The starting design is a 94-residue minibinder that rests its first and third helices against a TPM domain-containing protein from the Bacteroidota/Chlorobiota group.

Target sequence: MTQKFLAKYLNDNDLKRIEEKISWVESKTSGEIKLCIKVTRGIYEDTLSPREIAVSEFFNLGMQNTKDRTGILIFILFDERKYEIIADEGIYEKIPEEKWRYVKEIIVNNFRNGNYCDGIIDVINEMGNMLIKEFPADGVNPDELSNEVVVK

Starting design: QFEILEKLAKKIEKLAKEVKKSGDKEIYKEFDELKDYFVKIIKFLKDNGLDDEESRKEYEKYMKKAVKMIAKLEMKVYANKGVSSISGDWEDDE

Modelled complex:
């Protein structure tokens, strides 16, 4: 997997914009939000469901290790047009069903039109604003997890 | 070749913590089966190497099963924690 295949969907400026947005959100909340992007499946993953891959990445990134279980993973498998958004147990009950439907609408409407970066930023805004409202920062982020977009 | 195997070993080590937190005896049993299976992969490599196509094909089968065993166990630990998700395909109707 190389990043040049990702340029079909997101260029370097797009990735920078997304990373800046994640960093801004995480500076305002004790929660955590990460984006994990794959263009294609990893080696040996051909029998896994996209959800299994996303949950595996959730654990790979250590997202279960937030103090209050407030991690959110946005996972995208571009060539298969699959997405998964995983909210940990501390935040999951705070997300009403209509919010999930709205986030799904953002993804579908933007990604169908090739607006990948804008769609991702809009999803981060929606989930991030909820994290900020429910778990506002009271200072330093509780762990050392990276705010970087994870491209795999 | 061994880079991915090392990554799986690290995943298994990290997963041990989550397995212990689960407190679930079925999850413990499956984790033990995973560890035993990983030992089989190491032994296969020591006994056979990867110099011929037949050995490489067999190694791929081992690795695919290990990855699936890990993924299934992660899903059980995830479901036992009560996390939530949405999923979809942005070209499909749902």
């Amino acid at each position: 997997m190389t990043q040049k295949f990702l340029a079909k969907y997101l260029n370097d400026n797009d990735l920078k914009r997304i990373e800046e947005k994640i960093s801004w959100v995480e500076s305002k909340t004790s929660g955590e939000i990460k984006l994990c992007i794959k263009v294609t499946r990893g080696i040996y993953e051909d029998t896994l469901s996209p959800r299994e891959i996303a949950v595996s990445e959730f654990f790979n990134l250590g997202m279960q290790n937030t103090k209050d279980r407030t991690g959110i993973l946005i996972f995208i498998l571009f060539d298969e047009r699959k997405y998964e958004i995983i909210a940990d147990e501390g935040i999951y009950e705070k997300i009403p069903e209509e919010k999930w439907r709205y986030v799904k609408e953002i993804i579908v409407n933007n990604f169908r039109n090739g607006n990948y970066c804008d769609g991702i930023i809009d999803v981060i805004n929606e989930m991030g604003n909820m994290l900020i409202k429910e778990f506002p920062a009271d200072g330093v982020n509780p762990d050392e997890l990276s705010n970087e977009v994870v491209v795999k | 070749q061994f880079e991915i195997l090392e990554k799986l070993a690290k995943k298994i080590e990290k997963l041990a913590k989550e397995v212990k937190k689960s407190g679930d005896k079925e999850i413990y049993k499956e984790f033990d089966e995973l560890k035993d299976y990983f030992v089989k992969i190491i032994k296969f490599l020591k006994d056979n190497g990867l110099d011929d196509e037949e050995s490489r094909k067999e190694y791929e089968k081992y690795m695919k099963k290990a990855v699936k065993m890990i993924a299934k166990l992660e899903m059980k630990v995830y479901a036992n924690k009560g996390v939530s998700s949405i999923s979809g395909d942005w070209e499909d109707d749902e």

Binder helix 3 runs across target Y44, L48, V55 and F59. A short strand then pairs with the backbone of target I85 and A87, and a tail continues toward target F111. All structures and binding outcomes here are computed, not measured. Each variant modifies the working design, the best so far, and residues are the binder's unless marked as the target's.

What does E18N/W90Q do? In helix 1, E18 touches target F59 and Q64, while the tail's W90 lies among target I76, F78 and F111.

Result: Predicted affinity holds level, and the starting design stays. N18 only grazes its neighbors, while Q90 hydrogen-bonds to the target backbone, perhaps offsetting the lost ring.

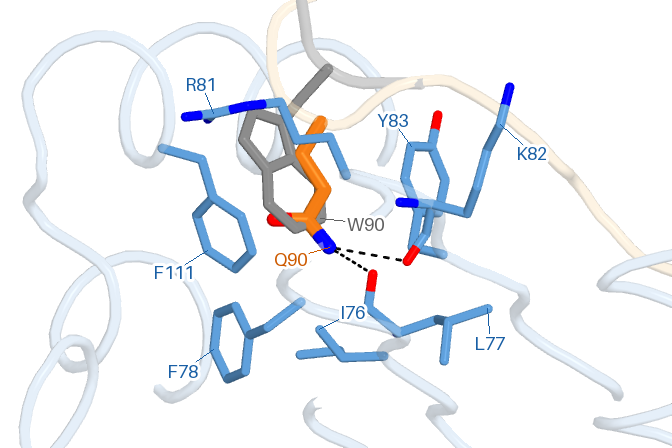
W90Q near target F78, R81 and F111, with the old side chain gray, the new one orange and target residues blue. The close-ups each come from a single predicted structure, whose polar contacts are dashed; the text counts only contacts that most of the models share.

How does M75V/S84R fare? M75 in helix 3 contacts target R51, E52 and V55; S84 in the strand pairs with target A87 and touches target Y92.

Result: It ranks better and becomes the working design. V75 keeps target E52 and V55, R84 retains serine's partners, and Y78 gains a hydrogen bond to target Q64. The helix may settle differently, but neither replacement can be credited alone.

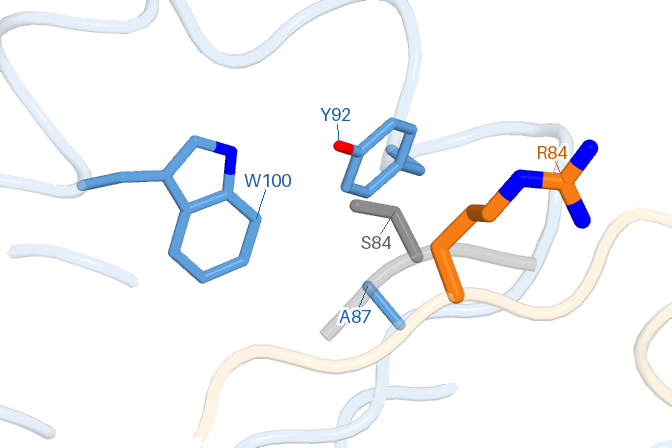
S84R beside target A87, Y92 and W100.

S85 hydrogen-bonds to target R51, and W90 occupies its largely hydrophobic patch. What follows from S85Q/W90K?

Result: Predicted affinity falls steeply. The binder shifts, Q85 turns to target E84, and K90 finds no lasting partner. Since losing tryptophan was tolerated earlier, the longer side chain at 85 may be disturbing the strand.

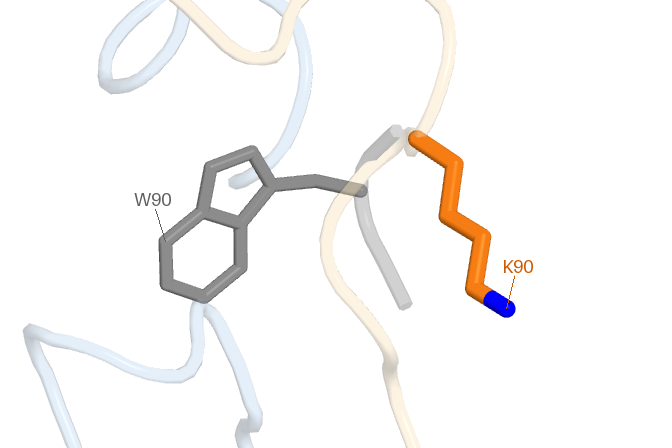
W90K, with the earlier binder superimposed on the variant's pose.

What about L15I/E18D/K68S/I86E? L15 grazes target F59, which E18 also contacts. K68 forms a salt bridge with target E52, and the strand's I86 lies against target I85, W100 and K104.

Result: This variant ranks far worse. I15 and D18 make no steady contact, S68 loses the bridge, and E86 keeps its backbone pairing but packs only against target W100. Losing an ion pair and putting charge into a hydrophobic site probably both hurt.

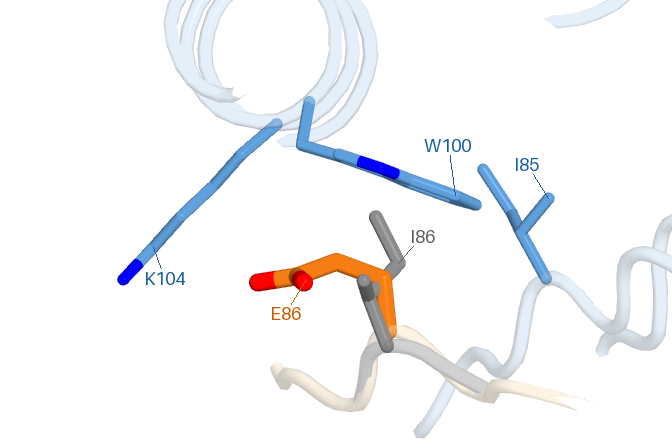
I86E among target I85, W100 and K104.

In helix 3, V67 touches target Y44 and L48, while E74 hydrogen-bonds to target S56 and leans on target F59. How does V67I/E74M compare?

Result: The ranking is about the same, so neither is kept. Both new side chains pack against the same partners, suggesting that the glutamate's hydrogen bond is dispensable.

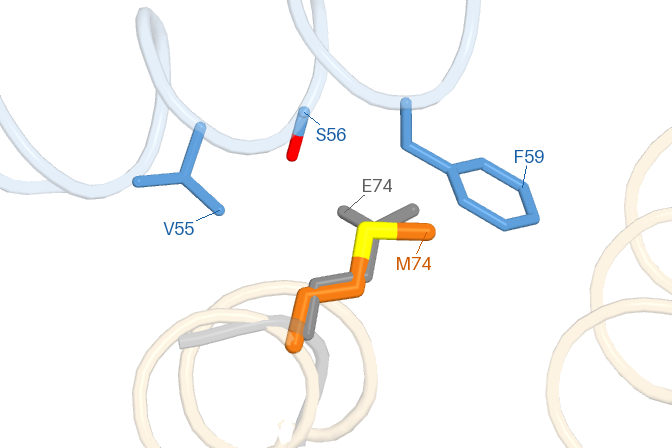
E74M beside target V55, S56 and F59.

G82, just before the strand, skims target D88 and E89, and W90's contacts include target V108 and R112. What does G82Y/W90F bring?

Result: Predicted affinity falls. Y82 adds a backbone hydrogen bond to target E89, while F90 stays in the patch but releases target V108 and R112. Glutamine was tolerated at 90, so losing glycine's flexibility may be the greater cost.

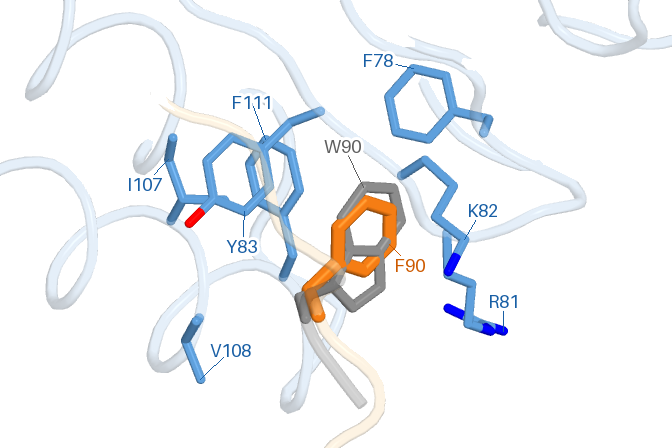
W90F near target F78, V108 and F111.

What happens with A71R/E74D/S87M/E91L? A71 faces target L48 and E52, and E74 meets target S56 and F59. In the tail, S87 hydrogen-bonds to target E84 and E91 touches target R81.

Result: It ranks far worse, and the binder cannot be placed reliably, so its new contacts are unknown. Arginine may be too large for the space alanine occupies.

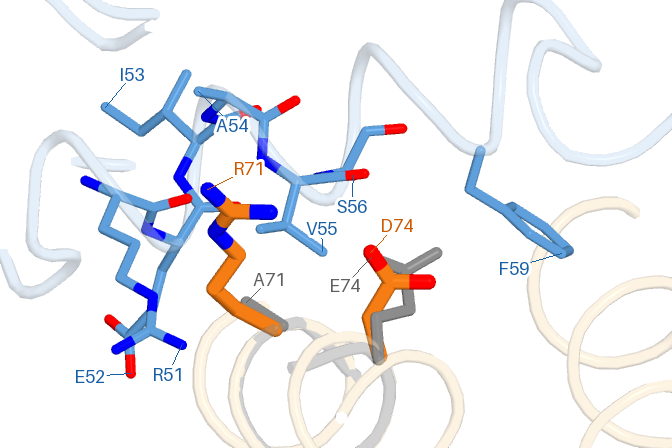
A71R/E74D overlaid on the earlier design's pose, near target E52, S56 and F59.

I4 in helix 1 rests on target Y44, and S87 bonds to target E84. Where does I4M/S87I rank?

Result: Worse than the working design. M4 still meets target Y44, while I87 trades the hydrogen bond for packing against target P50, R51 and E84. This charged neighborhood may suit a hydroxyl better than a hydrocarbon.

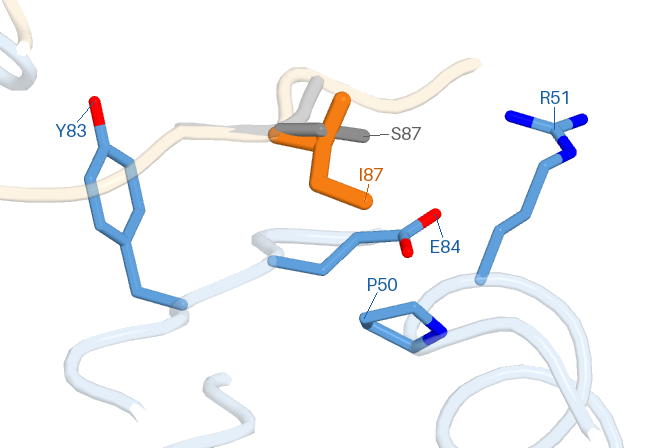
S87I beside target P50, R51 and E84.

What is the effect of A71M/D92E, given that A71 nestles against target L48 and E52 and the tail's D92 hardly reaches target R112?

Result: Predicted affinity falls sharply. E92 remains peripheral, but M71 extends to target E45 and S56, while V67 loses target L48 and K68 loses its bond to target T47. Bulk at 71 probably displaces the helix.

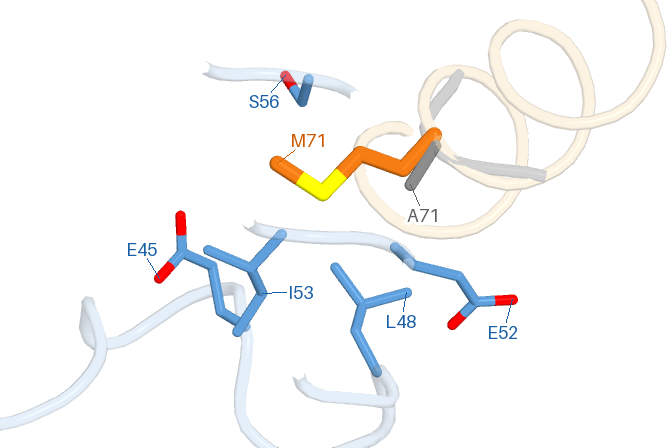
A71M among target E45, L48, E52 and S56.

Y78 in helix 3 covers target V55 and F59 and hydrogen-bonds to target Q64; W90 still lies against target F78 and F111. How does Y78A/W90K do?

Result: Predicted affinity rises, and both replacements carry forward. A78 touches only target F59, and K90 merely brushes target V108 and R112. These reduced contacts do not explain the gain, although it strengthens the suspicion against S85Q in the earlier W90K variant.

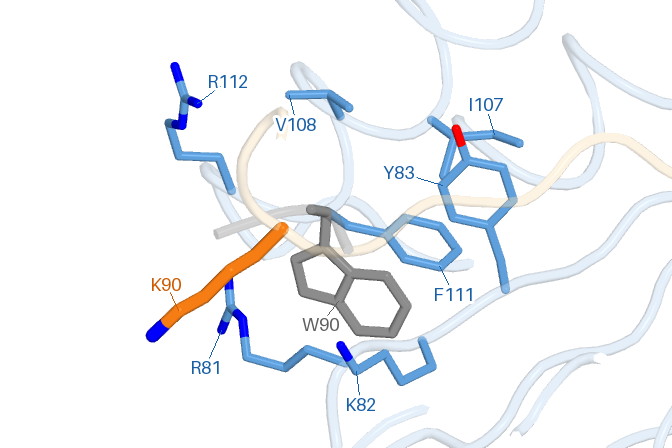
W90K near target V108, F111 and R112.

What comes of E74T/R84F? E74 sits on target S56 and F59, and R84 pairs with target A87 beside target Y92.

Result: The variant ranks worse. T74 exchanges target S56 for V55, while F84 keeps the pairing and adds target E89. Threonine's poor fit to helices, or the loss of positive charge near an acidic residue, could be responsible.

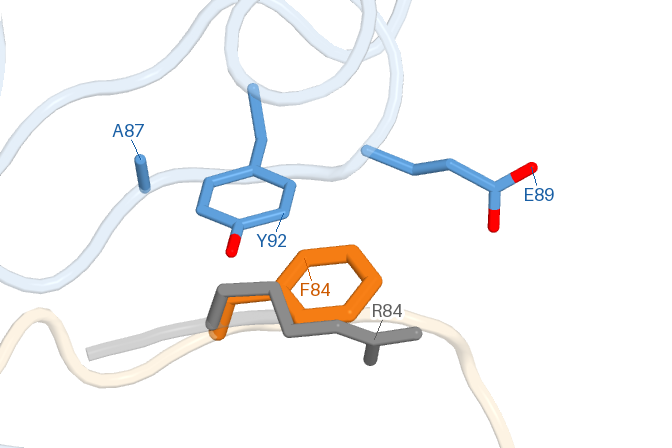
R84F beside target A87, E89 and Y92.

E74Y/R84G/S85D/S87K alters those same positions, plus S85, bonded to target R51, and S87, now only loosely near target E84. What is the outcome?

Result: Predicted affinity falls. Y74 keeps target S56 and F59, but G84 loses the backbone pairing, D85 leaves target R51, and K87 moves to target Y92. The strand appears to slip, perhaps because glycine and aspartate are poor strand formers.

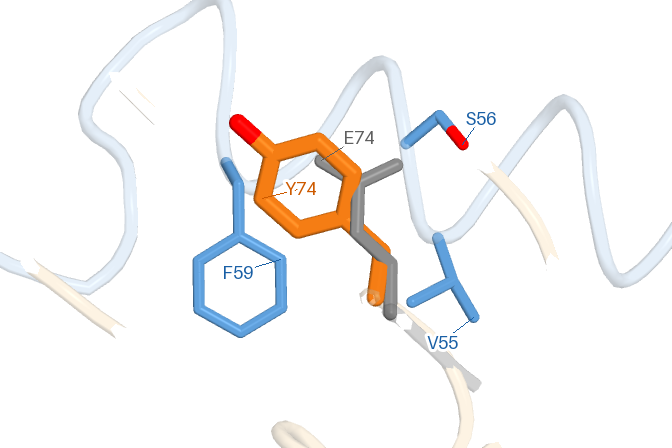
E74Y against target V55, S56 and F59.

K11 in helix 1 hydrogen-bonds to target S56 and N60, and the tail's G88 pairs with the backbone of target Y83. How does K11Q/G88D fare?

Result: It ranks about level and is set aside. Q11 keeps the bond to target S56, and D88 swaps its backbone pairing for a salt bridge with target R51, plausibly an even trade.

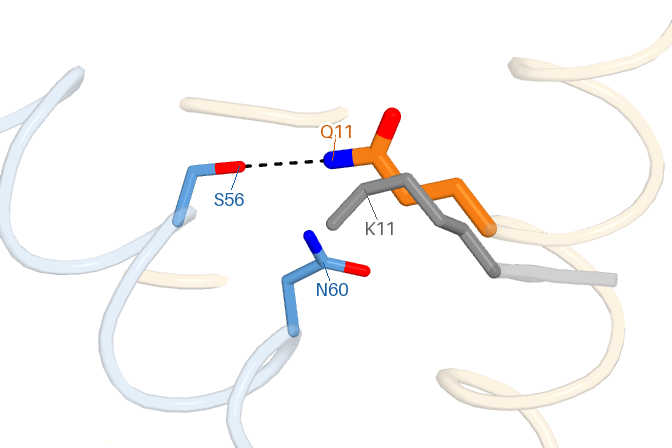
K11Q near target S56 and N60.

Along helix 3, E60 touches target Y44 and A71 faces target L48 and E52. What does E60P/A71S do?

Result: Predicted affinity is essentially unchanged, and the working design stands. P60 scarcely reaches target Y44, while S71 keeps alanine's partners, consistent with a site that accepts small side chains.

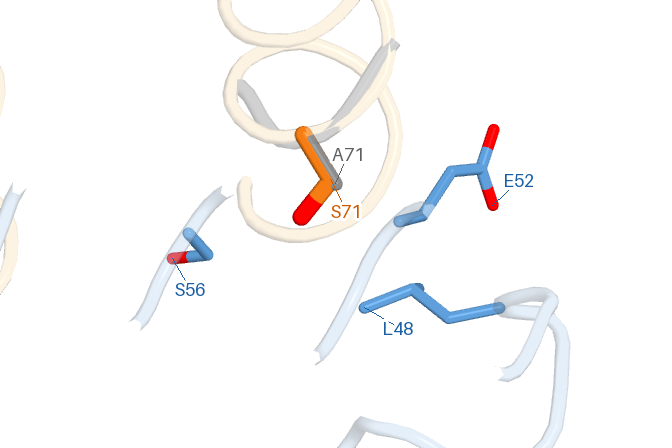
A71S beside target L48, E52 and S56.

And G88S/K90Q, with G88 paired to target Y83 and K90 at the fringe of target V108 and R112?

Result: The ranking hardly moves, so neither is adopted. S88 preserves the pairing and adds packing on target Y83, while Q90 has no stable partner. This stretch of tail seems to contribute little.

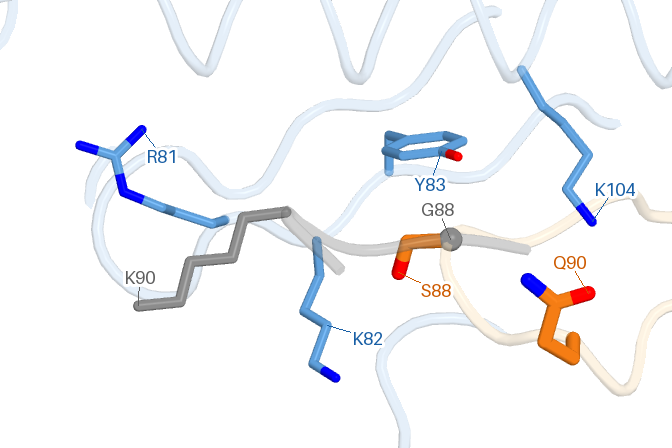
G88S/K90Q near target R81, K82, Y83 and K104.

How does Y59V/E74Y/K81M/D92L compare? Y59 in helix 3 and D92 lightly touch target Y44 and K104, respectively, and E74 bonds to target S56. At the helix's end, K81 contacts target Q64 and lies near the similarly charged target R69.

Result: It ranks better and becomes the working design. V59 has no steady contact, Y74 and M81 lie against target F59, and L92 meets target V108. Relief of charge repulsion and added hydrophobic packing are plausible causes. No replacement is isolated, however, and E74Y also appeared in a variant that ranked worse.

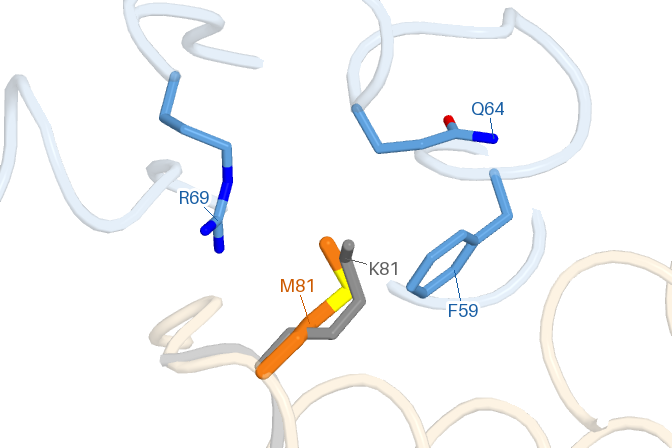
K81M beside target F59, Q64 and R69.

The best design overall carries Y59V/E74Y/M75V/Y78A/K81M/S84R/W90K/D92L and ranks far better than the start, with a confidently predicted interface.

Final design: QFEILEKLAKKIEKLAKEVKKSGDKEIYKEFDELKDYFVKIIKFLKDNGLDDEESRKEVEKYMKKAVKMIAKLYVKVAANMGVRSISGDKELDE

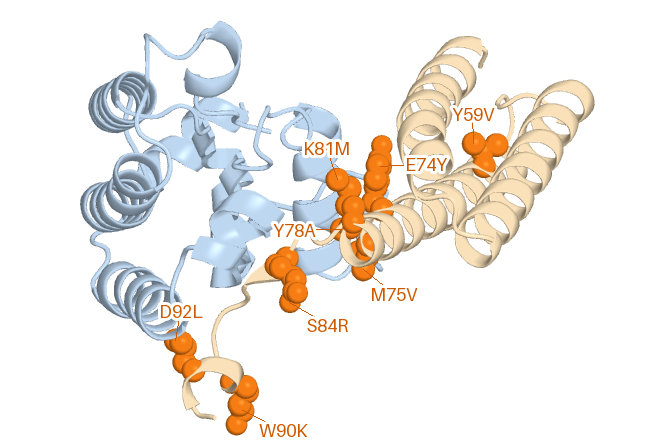
The final complex, with the target pale blue, the binder pale orange and side chains that differ from the start as orange spheres.

The predictions favor a binder anchored by helix 3 and the short strand, though the combined replacements leave individual preferences inferred. On the helix, they favor hydrophobic M63 and V67 against target Y44, lysines at 64 and 68 opposite target D46 and E52, a small residue at 71, and valine at 75. Uncharged side chains at 74, 77, 78 and 81 surround target F59. Along and just beyond the strand, they favor backbone pairing at 84 and 86, arginine at 84, hydrophobic I86 against target W100, and small polar residues at 85 and 87 near target R51 and E84. Position 90 needs no aromatic ring. The changes to avoid are those seen in poorer-ranking variants: bulk at 71, 82, 85 or 87, loss of the lysine at 68, glycine at 84, and charge at 86.